# Reshaping a minibinder for an Hpt domain protein

The target is an Hpt domain protein from Pirellulaceae.

Target sequence: MTEEQRIRFAEALQRLAGDEDLLIAMGAMVLDDAPVVMAELQQQIEEAQLSQAASTAHKLKGLLSTFDVGGCLLTIQQIITAAKADDQAECAQSWSKCEREIRELLAEVRAVVDPVST

Starting binder: SIGEMYIQAFKDLYALLYKDIGEEDPEVGKKVEEIFEKYMKIVEEIVKDYEEAGKEGDEEAKEELLKEMRKKIAQAFIDMTRAIVNAPN

Here is the predicted structure of the unmutated complex.
């Protein structure tokens, strides 16, 4: 990992006992699973399956929590809250912002996991 | 100690990421807890062996045990996350 990457993920490293190899292993798992969960959440919001969307958003929150400390997690929580309130329009609006934030996070995680491909 | 650092990190991440899943899905929450407890026992045994290797001055054994501990913690998070992701909605 570069010094810039260590600063970017300093809190994630601290949670993982400062172990960069453990961070990389966790990152690889997140990169494999996050796109599938994101696709499910998007479809559930579009189809107004909001009870399912709340459950899927909770799964996505758990999956990303190792690498994020505030941004994406706060927006995912807004989706959960809106889904429980049966507010599809708010879910869709929050998801549009959240999806961009997650894709940016995943790009940063990919740069850590596979620096040659970036 | 290094062993206590890894045990505490594992406990803290479980509490942050996985412990509350039982509020949304008790069946998945129980499965995730069982996975955590299984791997915690494994990690505690590795920490015990790491401390014994340290008393003997066996630096090669210490290095191999740290690699094994890291692998087991990573595997625990993979198994717990996959149990959540693959749960029916």
């Amino acid at each position: 990992m570069t010094e810039e990457q260590r600063i970017r993920f300093a809190e994630a490293l601290q949670r993982l006992a400062g172990d960069e190899d453990l961070l990389i292993a966790m990152g690889a798992m997140v990169l494999d699973d996050a796109p599938v969960v994101m696709a499910e959440l998007q479809q559930q919001i579009e189809e107004a399956q909001l009870s399912q969307a709340a459950s899927t958003a909770h799964k996505l929150k758990g999956l990303l929590s190792t690498f994020d400390v505030g941004g994406c997690l706060l927006t995912i929580q807004q989706i959960i809250t809106a889904a429980k309130a049966d507010d599809q329009a708010e879910c869709a609006q929050s998801w549009s912002k959240c999806e961009r934030e997650i894709r940016e996070l995943l790009a940063e995680v990919r740069a850590v996991v596979d620096p040659v491909s970036t | 100690s290094i062993g206590e650092m890894y045990i505490q990190a594992f406990k803290d991440l479980y509490a942050l990421l996985y412990k509350d899943i039982g509020e949304e899905d008790p069946e998945v929450g129980k499965k995730v807890e069982e996975i955590f407890e299984k791997y915690m026992k494994i990690v505690e045994e590795i920490v015990k062996d790491y401390e014994e290797a340290g008393k003997e001055g066996d630096e090669e054994a210490k290095e191999e045990l740290l690699k094994e501990m890291r692998k087991k913690i990573a595997q625990a998070f993979i198994d717990m996350t996959r149990a959540i992701v693959n749960a029916p909605n």

All structures here are computed, so every effect on binding is a prediction rather than a measurement.

## Round 1

Q: What does Arg82→Gln/Ala87→Leu do in the binder's third helix?

A: It scores level with the starting design, which remains the reference, the design to beat. Gln82 gives up arginine's salt bridges to target Asp32 and Asp33, and position 87 loses its backbone hydrogen bond to target Lys59. A new salt bridge from binder Asp20 to target Lys61 may partly compensate.

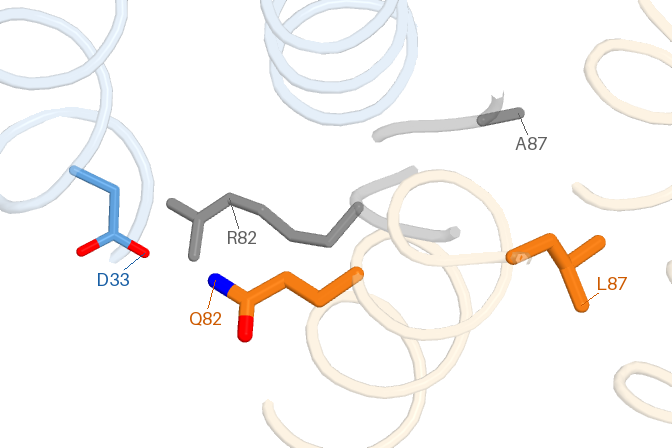
Arg82→Gln/Ala87→Leu near target Asp33, with old side chains gray, new ones orange and target residues blue. In every panel, a dashed line is a polar contact in that particular model; the text counts only contacts that most of the models share.

## Round 2

Q: How does Ala74→Arg fare on the same helix?

A: The predicted effect is neutral, so alanine stays. Alanine grazes target Leu22 and Ala25, while arginine rests against Ala25 but finds no partner for its charge.

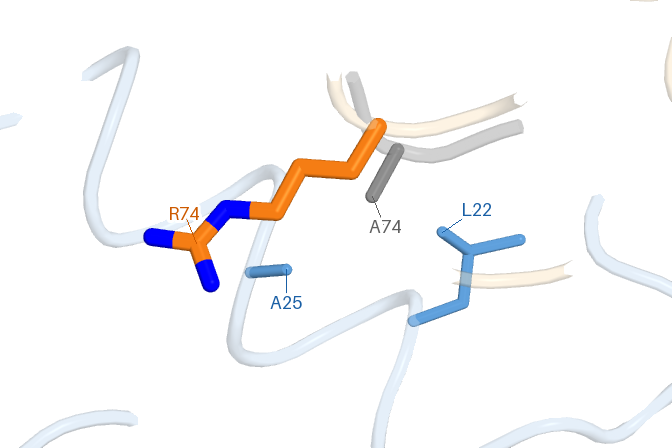
Ala74→Arg beside target Leu22 and Ala25.

## Round 3

Q: What follows from Glu24→Ala, in the loop after the binder's first helix?

A: It ties with the reference and is set aside. Alanine loses the salt bridge to target Lys84 and most of the contact with His58, suggesting that neither is essential here.

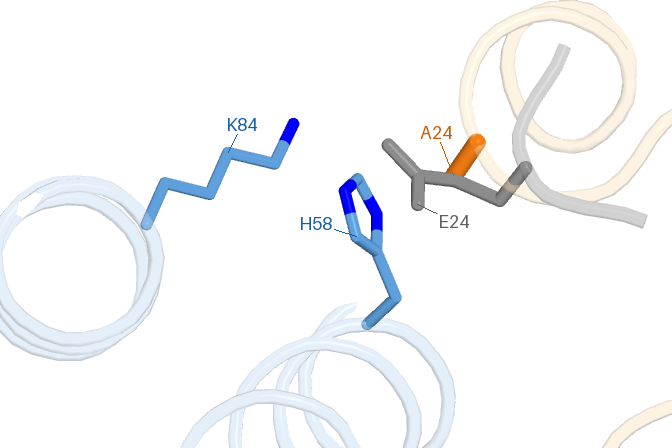
Glu24→Ala with target His58 and Lys84.

## Round 4

Q: What about Ala9→Met/Asn89→Ala, in the binder's first helix and at its tail?

A: The prediction is about unchanged, and neither swap is kept. Met9 settles against target Leu16, Ala17 and Leu22, where alanine only brushes the surface. Ala89 forfeits hydrogen bonds to target Thr56 and Lys59. A gain and a loss may cancel, or both may matter little.

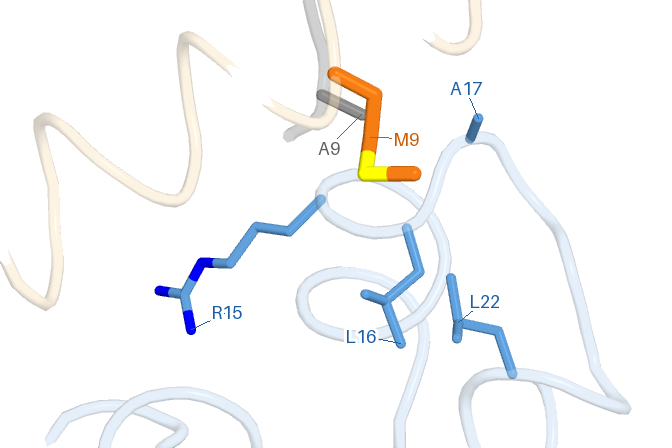
Ala9→Met among target Arg15, Leu16, Ala17 and Leu22.

## Round 5

Q: Does Met5→Gln, early in the first helix, change the prediction?

A: It comes out even, and methionine stays. Both side chains only skim target Ala17, so their polarity probably counts for little.

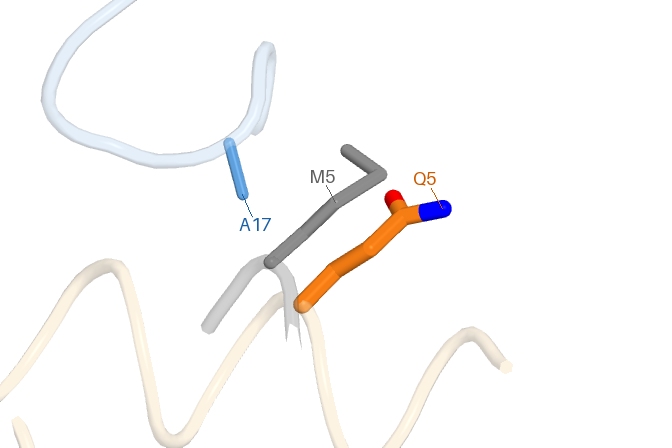
Met5→Gln next to target Ala17.

## Round 6

Q: How does the first helix take Ala9→Tyr?

A: The swap is expected to hurt and is dropped. Alanine lies just within reach of target Arg15 and Ala17, whereas the tyrosine variant cannot be placed reliably on the target. A rigid ring may fit less easily than flexible methionine, though no dependable contacts confirm this.

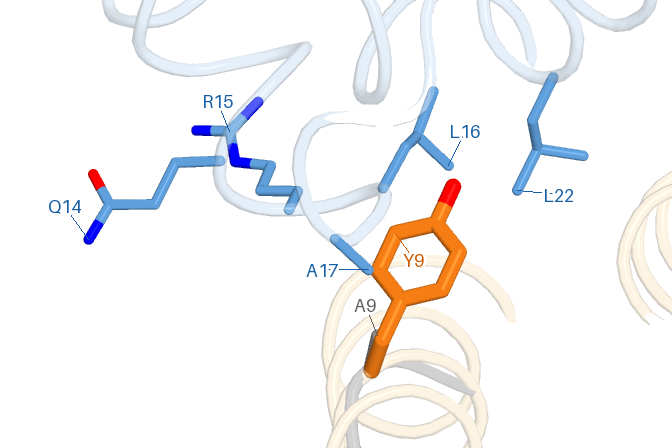
Ala9→Tyr overlaid on the earlier pose, near target Arg15, Leu16, Ala17 and Leu22.

## Round 7

Q: What happens with Asn89→Thr at the binder's tail?

A: It scores below the reference, so asparagine stays. Asn89 hydrogen-bonds to target Thr56 and Lys59, while the variant's placement is uncertain. Alanine sheds those bonds in round 4 with no net penalty, so their loss alone does not explain this result.

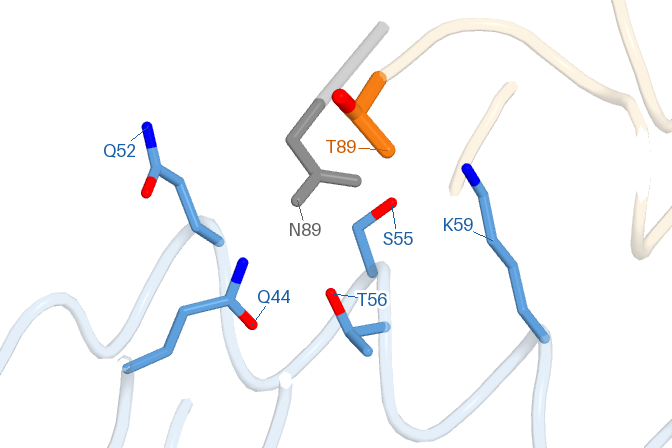
Asn89→Thr near target Gln52, Thr56 and Lys59.

## Round 8

Q: Where does Ile78→Tyr, in the third helix, land?

A: It lands alongside the reference and is not adopted. Either side chain leans on target Met29, whose flexibility may accommodate both shapes.

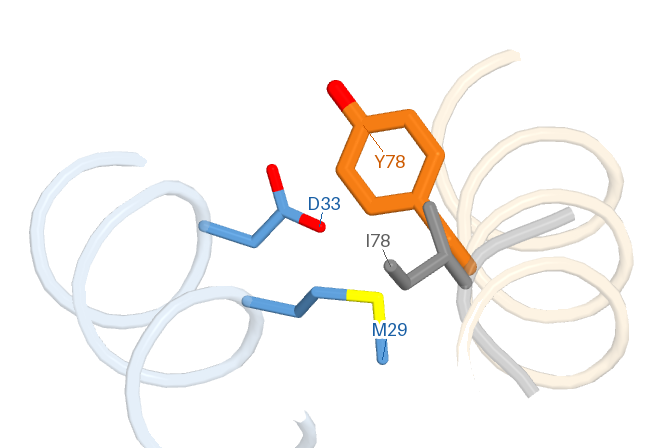
Ile78→Tyr with target Met29 and Asp33.

## Round 9

Q: And Ile84→Val, farther along that helix?

A: No real change is predicted, and isoleucine stays. Valine still lies against target Lys59, so the extra carbon seems dispensable.

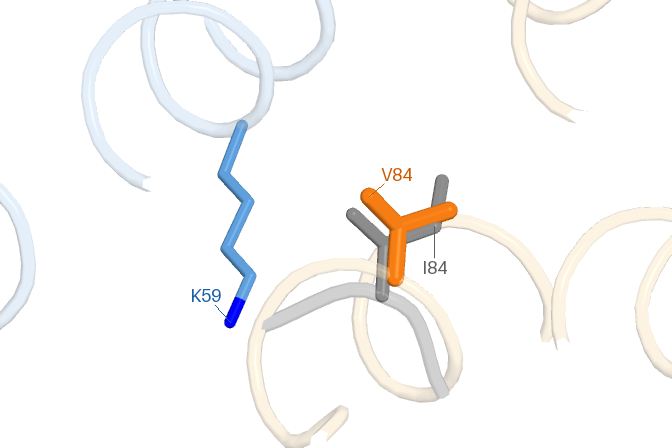
Ile84→Val beside target Lys59.

## Round 10

Q: What does Asp20→Leu do in the first helix?

A: It comes out ahead in the prediction and becomes the reference. Aspartate has no lasting target partner, while leucine lightly touches target His58, Lys61 and Ser65. Binder Glu24 gains a hydrogen bond to target His58 and binder Thr81 meets target Leu63, though binder Leu17 leaves target Ser65. Replacing an unpaired charge with a helix-friendly, nonpolar residue may help the neighbors settle.

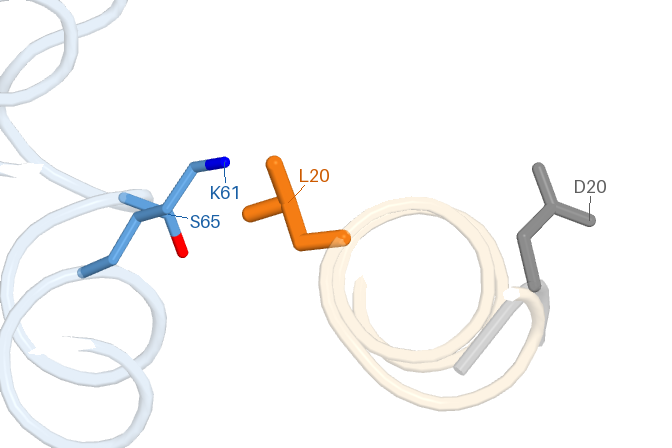
Asp20→Leu near target Lys61 and Ser65.

## Round 11

Q: With Leu20 in place, how does the third helix's Val85→Ile compare?

A: It scores about the same, so valine stays. Valine rests on target Lys59; isoleucine reaches target Asp33 and Leu63 and makes a backbone hydrogen bond to Lys59. Added contact need not improve predicted binding.

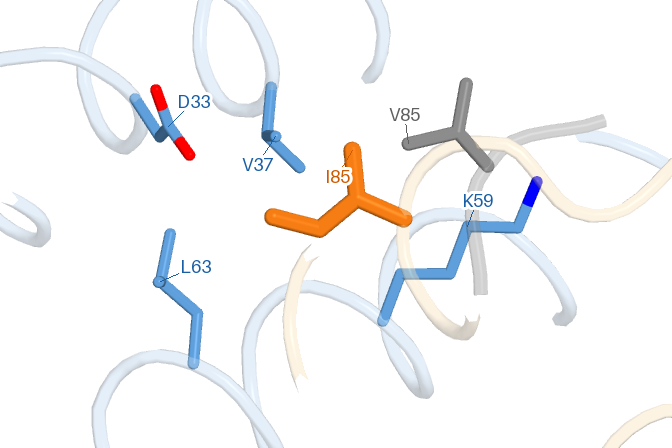
Val85→Ile among target Asp33, Val37, Lys59 and Leu63.

## Round 12

Q: What is the effect of Arg70→Leu in the third helix?

A: The predicted effect is strongly negative, and arginine stays. Leucine preserves the packing against target Asp21 and Leu22 but cannot form arginine's salt bridges to Asp19 and Asp21. Binder Leu17 also loses target Gly62. The likeliest cause is the missing positive charge at this acidic patch.

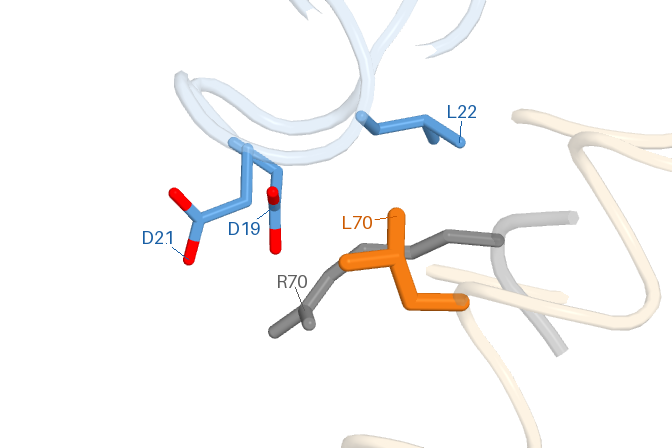
Arg70→Leu facing target Asp19, Asp21 and Leu22.

## Round 13

Q: How does Ala9→Phe/Ala74→Arg fare, across the first and third helices?

A: The pair comes out behind in the prediction and is discarded. Phe9 adds target Leu22 to alanine's contact with Leu16. Ala74 by now nestles against target Ala25, Met26 and Met29, which Arg74 trades for Leu22. The binder shifts, and its Tyr6 loses a hydrogen bond to target Asp19. Crowding is plausible, echoing Tyr9, but neither swap is tested alone on this reference.

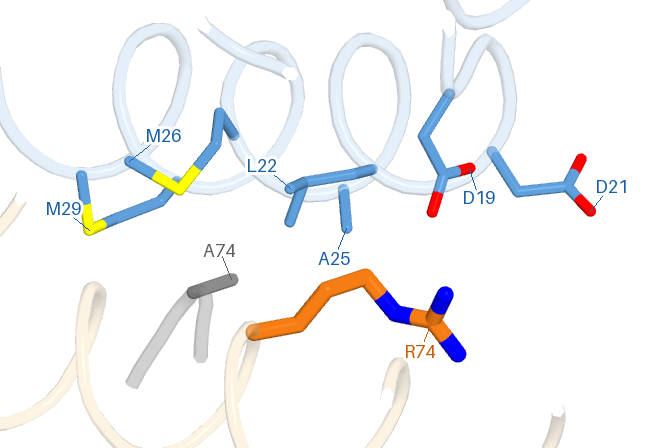
Ala74→Arg near target Leu22, Ala25, Met26 and Met29.

## Round 14

Q: What comes of Glu24→Asp in the binder's loop?

A: The prediction holds steady, and glutamate stays. The shorter acid loses the hydrogen bond to target His58, while binder Thr81 picks up target Gly62, perhaps offsetting it.

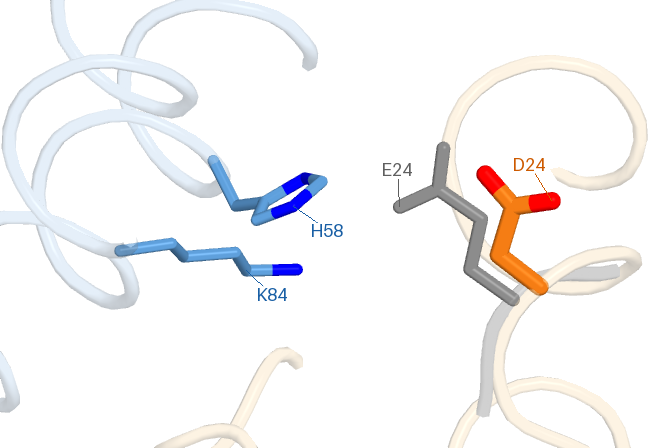
Glu24→Asp with target His58 and Lys84.

## Round 15

Q: What about Glu34→Lys in the binder's second helix?

A: It scores above the reference and is carried forward. Neither residue has a persistent contact with the target, so the interface does not explain the gain. Reversing the charge might improve electrostatics within the binder or toward the acidic target.

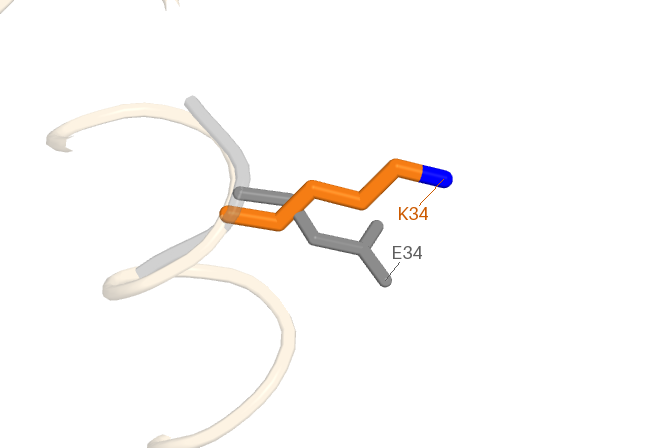
Glu34→Lys, with no target residue close enough to draw.

## Round 16

Q: How does Glu24→Asp/Ile73→Val, in the loop and third helix, turn out?

A: It is expected to hurt greatly, and both swaps are dropped. Asp24 loses the hydrogen bond to target His58 and the salt bridge to Lys84. Val73 still meets target Leu22, but binder Ala74 parts from target Ala25 and Met29, and binder Phe77 from target Leu63, while new hydrogen bonds form near the binder's tail. Asp24 alone is neutral in round 14, which casts suspicion on Val73 or the combination, although the reference has since changed.

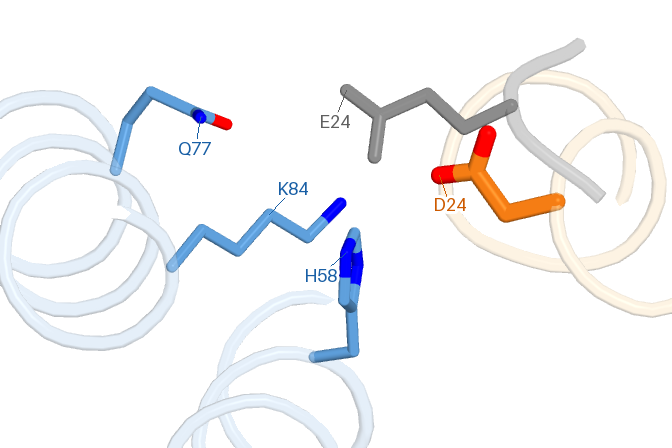
Glu24→Asp near target His58, Gln77 and Lys84.

## Round 17

Q: Does Leu16→Met in the binder's first helix make a difference?

A: The predicted effect is negligible, and leucine stays. Methionine, similarly sized and nonpolar, covers the same target residues, Arg15 and Ser65.

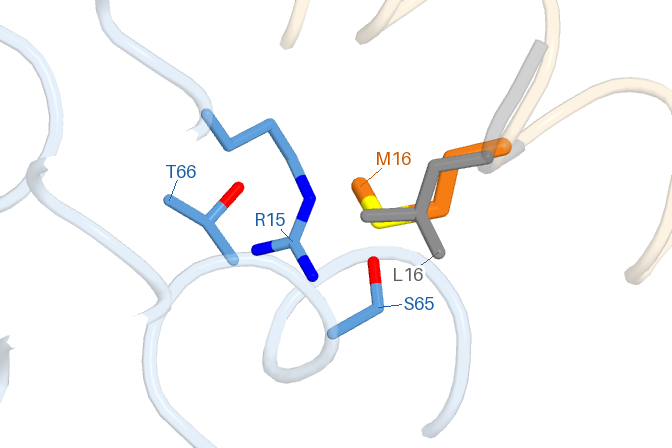
Binder Leu16→Met beside target Arg15, Ser65 and Thr66.

## Round 18

Q: What does Asp58→Ser/Thr81→Val do, in a binder loop and the third helix?

A: It scores far above the reference and replaces it. Binder position 58 holds no target contact before or after. Thr81 rests on target Leu63, whereas Val81 engages Met26 and Met29. The binder shifts: its Phe77 gains target Leu16 and Leu22 and its Leu16 gains target Val69, while its Leu13 leaves target Leu16 and Met26. Exchanging a hydroxyl for a methyl plausibly suits this oily patch, but neither swap is tested alone.

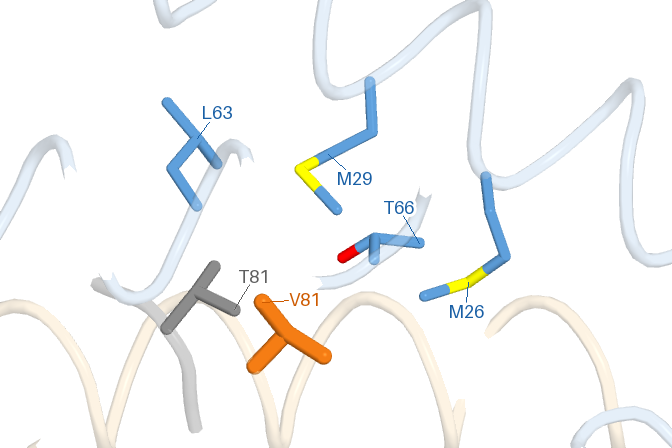
Thr81→Val among target Met26, Met29, Leu63 and Thr66.

## The resulting design and what the target favors

The best design carries Asp20→Leu/Glu34→Lys/Asp58→Ser/Thr81→Val and comes out far ahead of the start in the prediction, with a confidently modeled interface.

Final binder: SIGEMYIQAFKDLYALLYKLIGEEDPEVGKKVEKIFEKYMKIVEEIVKDYEEAGKEGSEEAKEELLKEMRKKIAQAFIDMVRAIVNAPN

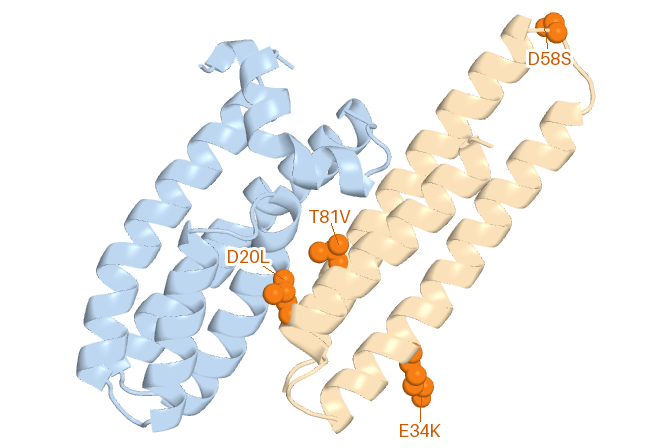
The final complex, with the target pale blue, the binder pale orange and side chains that differ from the start as orange spheres.

The predictions favor a nonpolar third-helix face, with binder Phe77, Ile78 and Val81 covering target Leu16, Leu22, Ala25, Met26 and Met29. Beside it, they favor a positive charge at binder position 70, where arginine pairs with target Asp19 and Asp21. The salt bridges from binder Glu24 and Arg82 appear more expendable, at least in the starting design.

Along the first helix, binder Tyr6 hydrogen-bonds to target Asp19, and leucines 16, 17 and 20 line target Arg15, Lys61, Gly62, Ser65 and Val69. Leucine is preferred to aspartate at position 20. Away from the interface, binder Lys34 is expected to help, and Ser58 is supported only together with Val81.

The predictions argue against removing the charge at binder position 70, placing tyrosine at 9 or threonine at 89, combining Phe9 with Arg74, and shortening Glu24 and Ile73 together.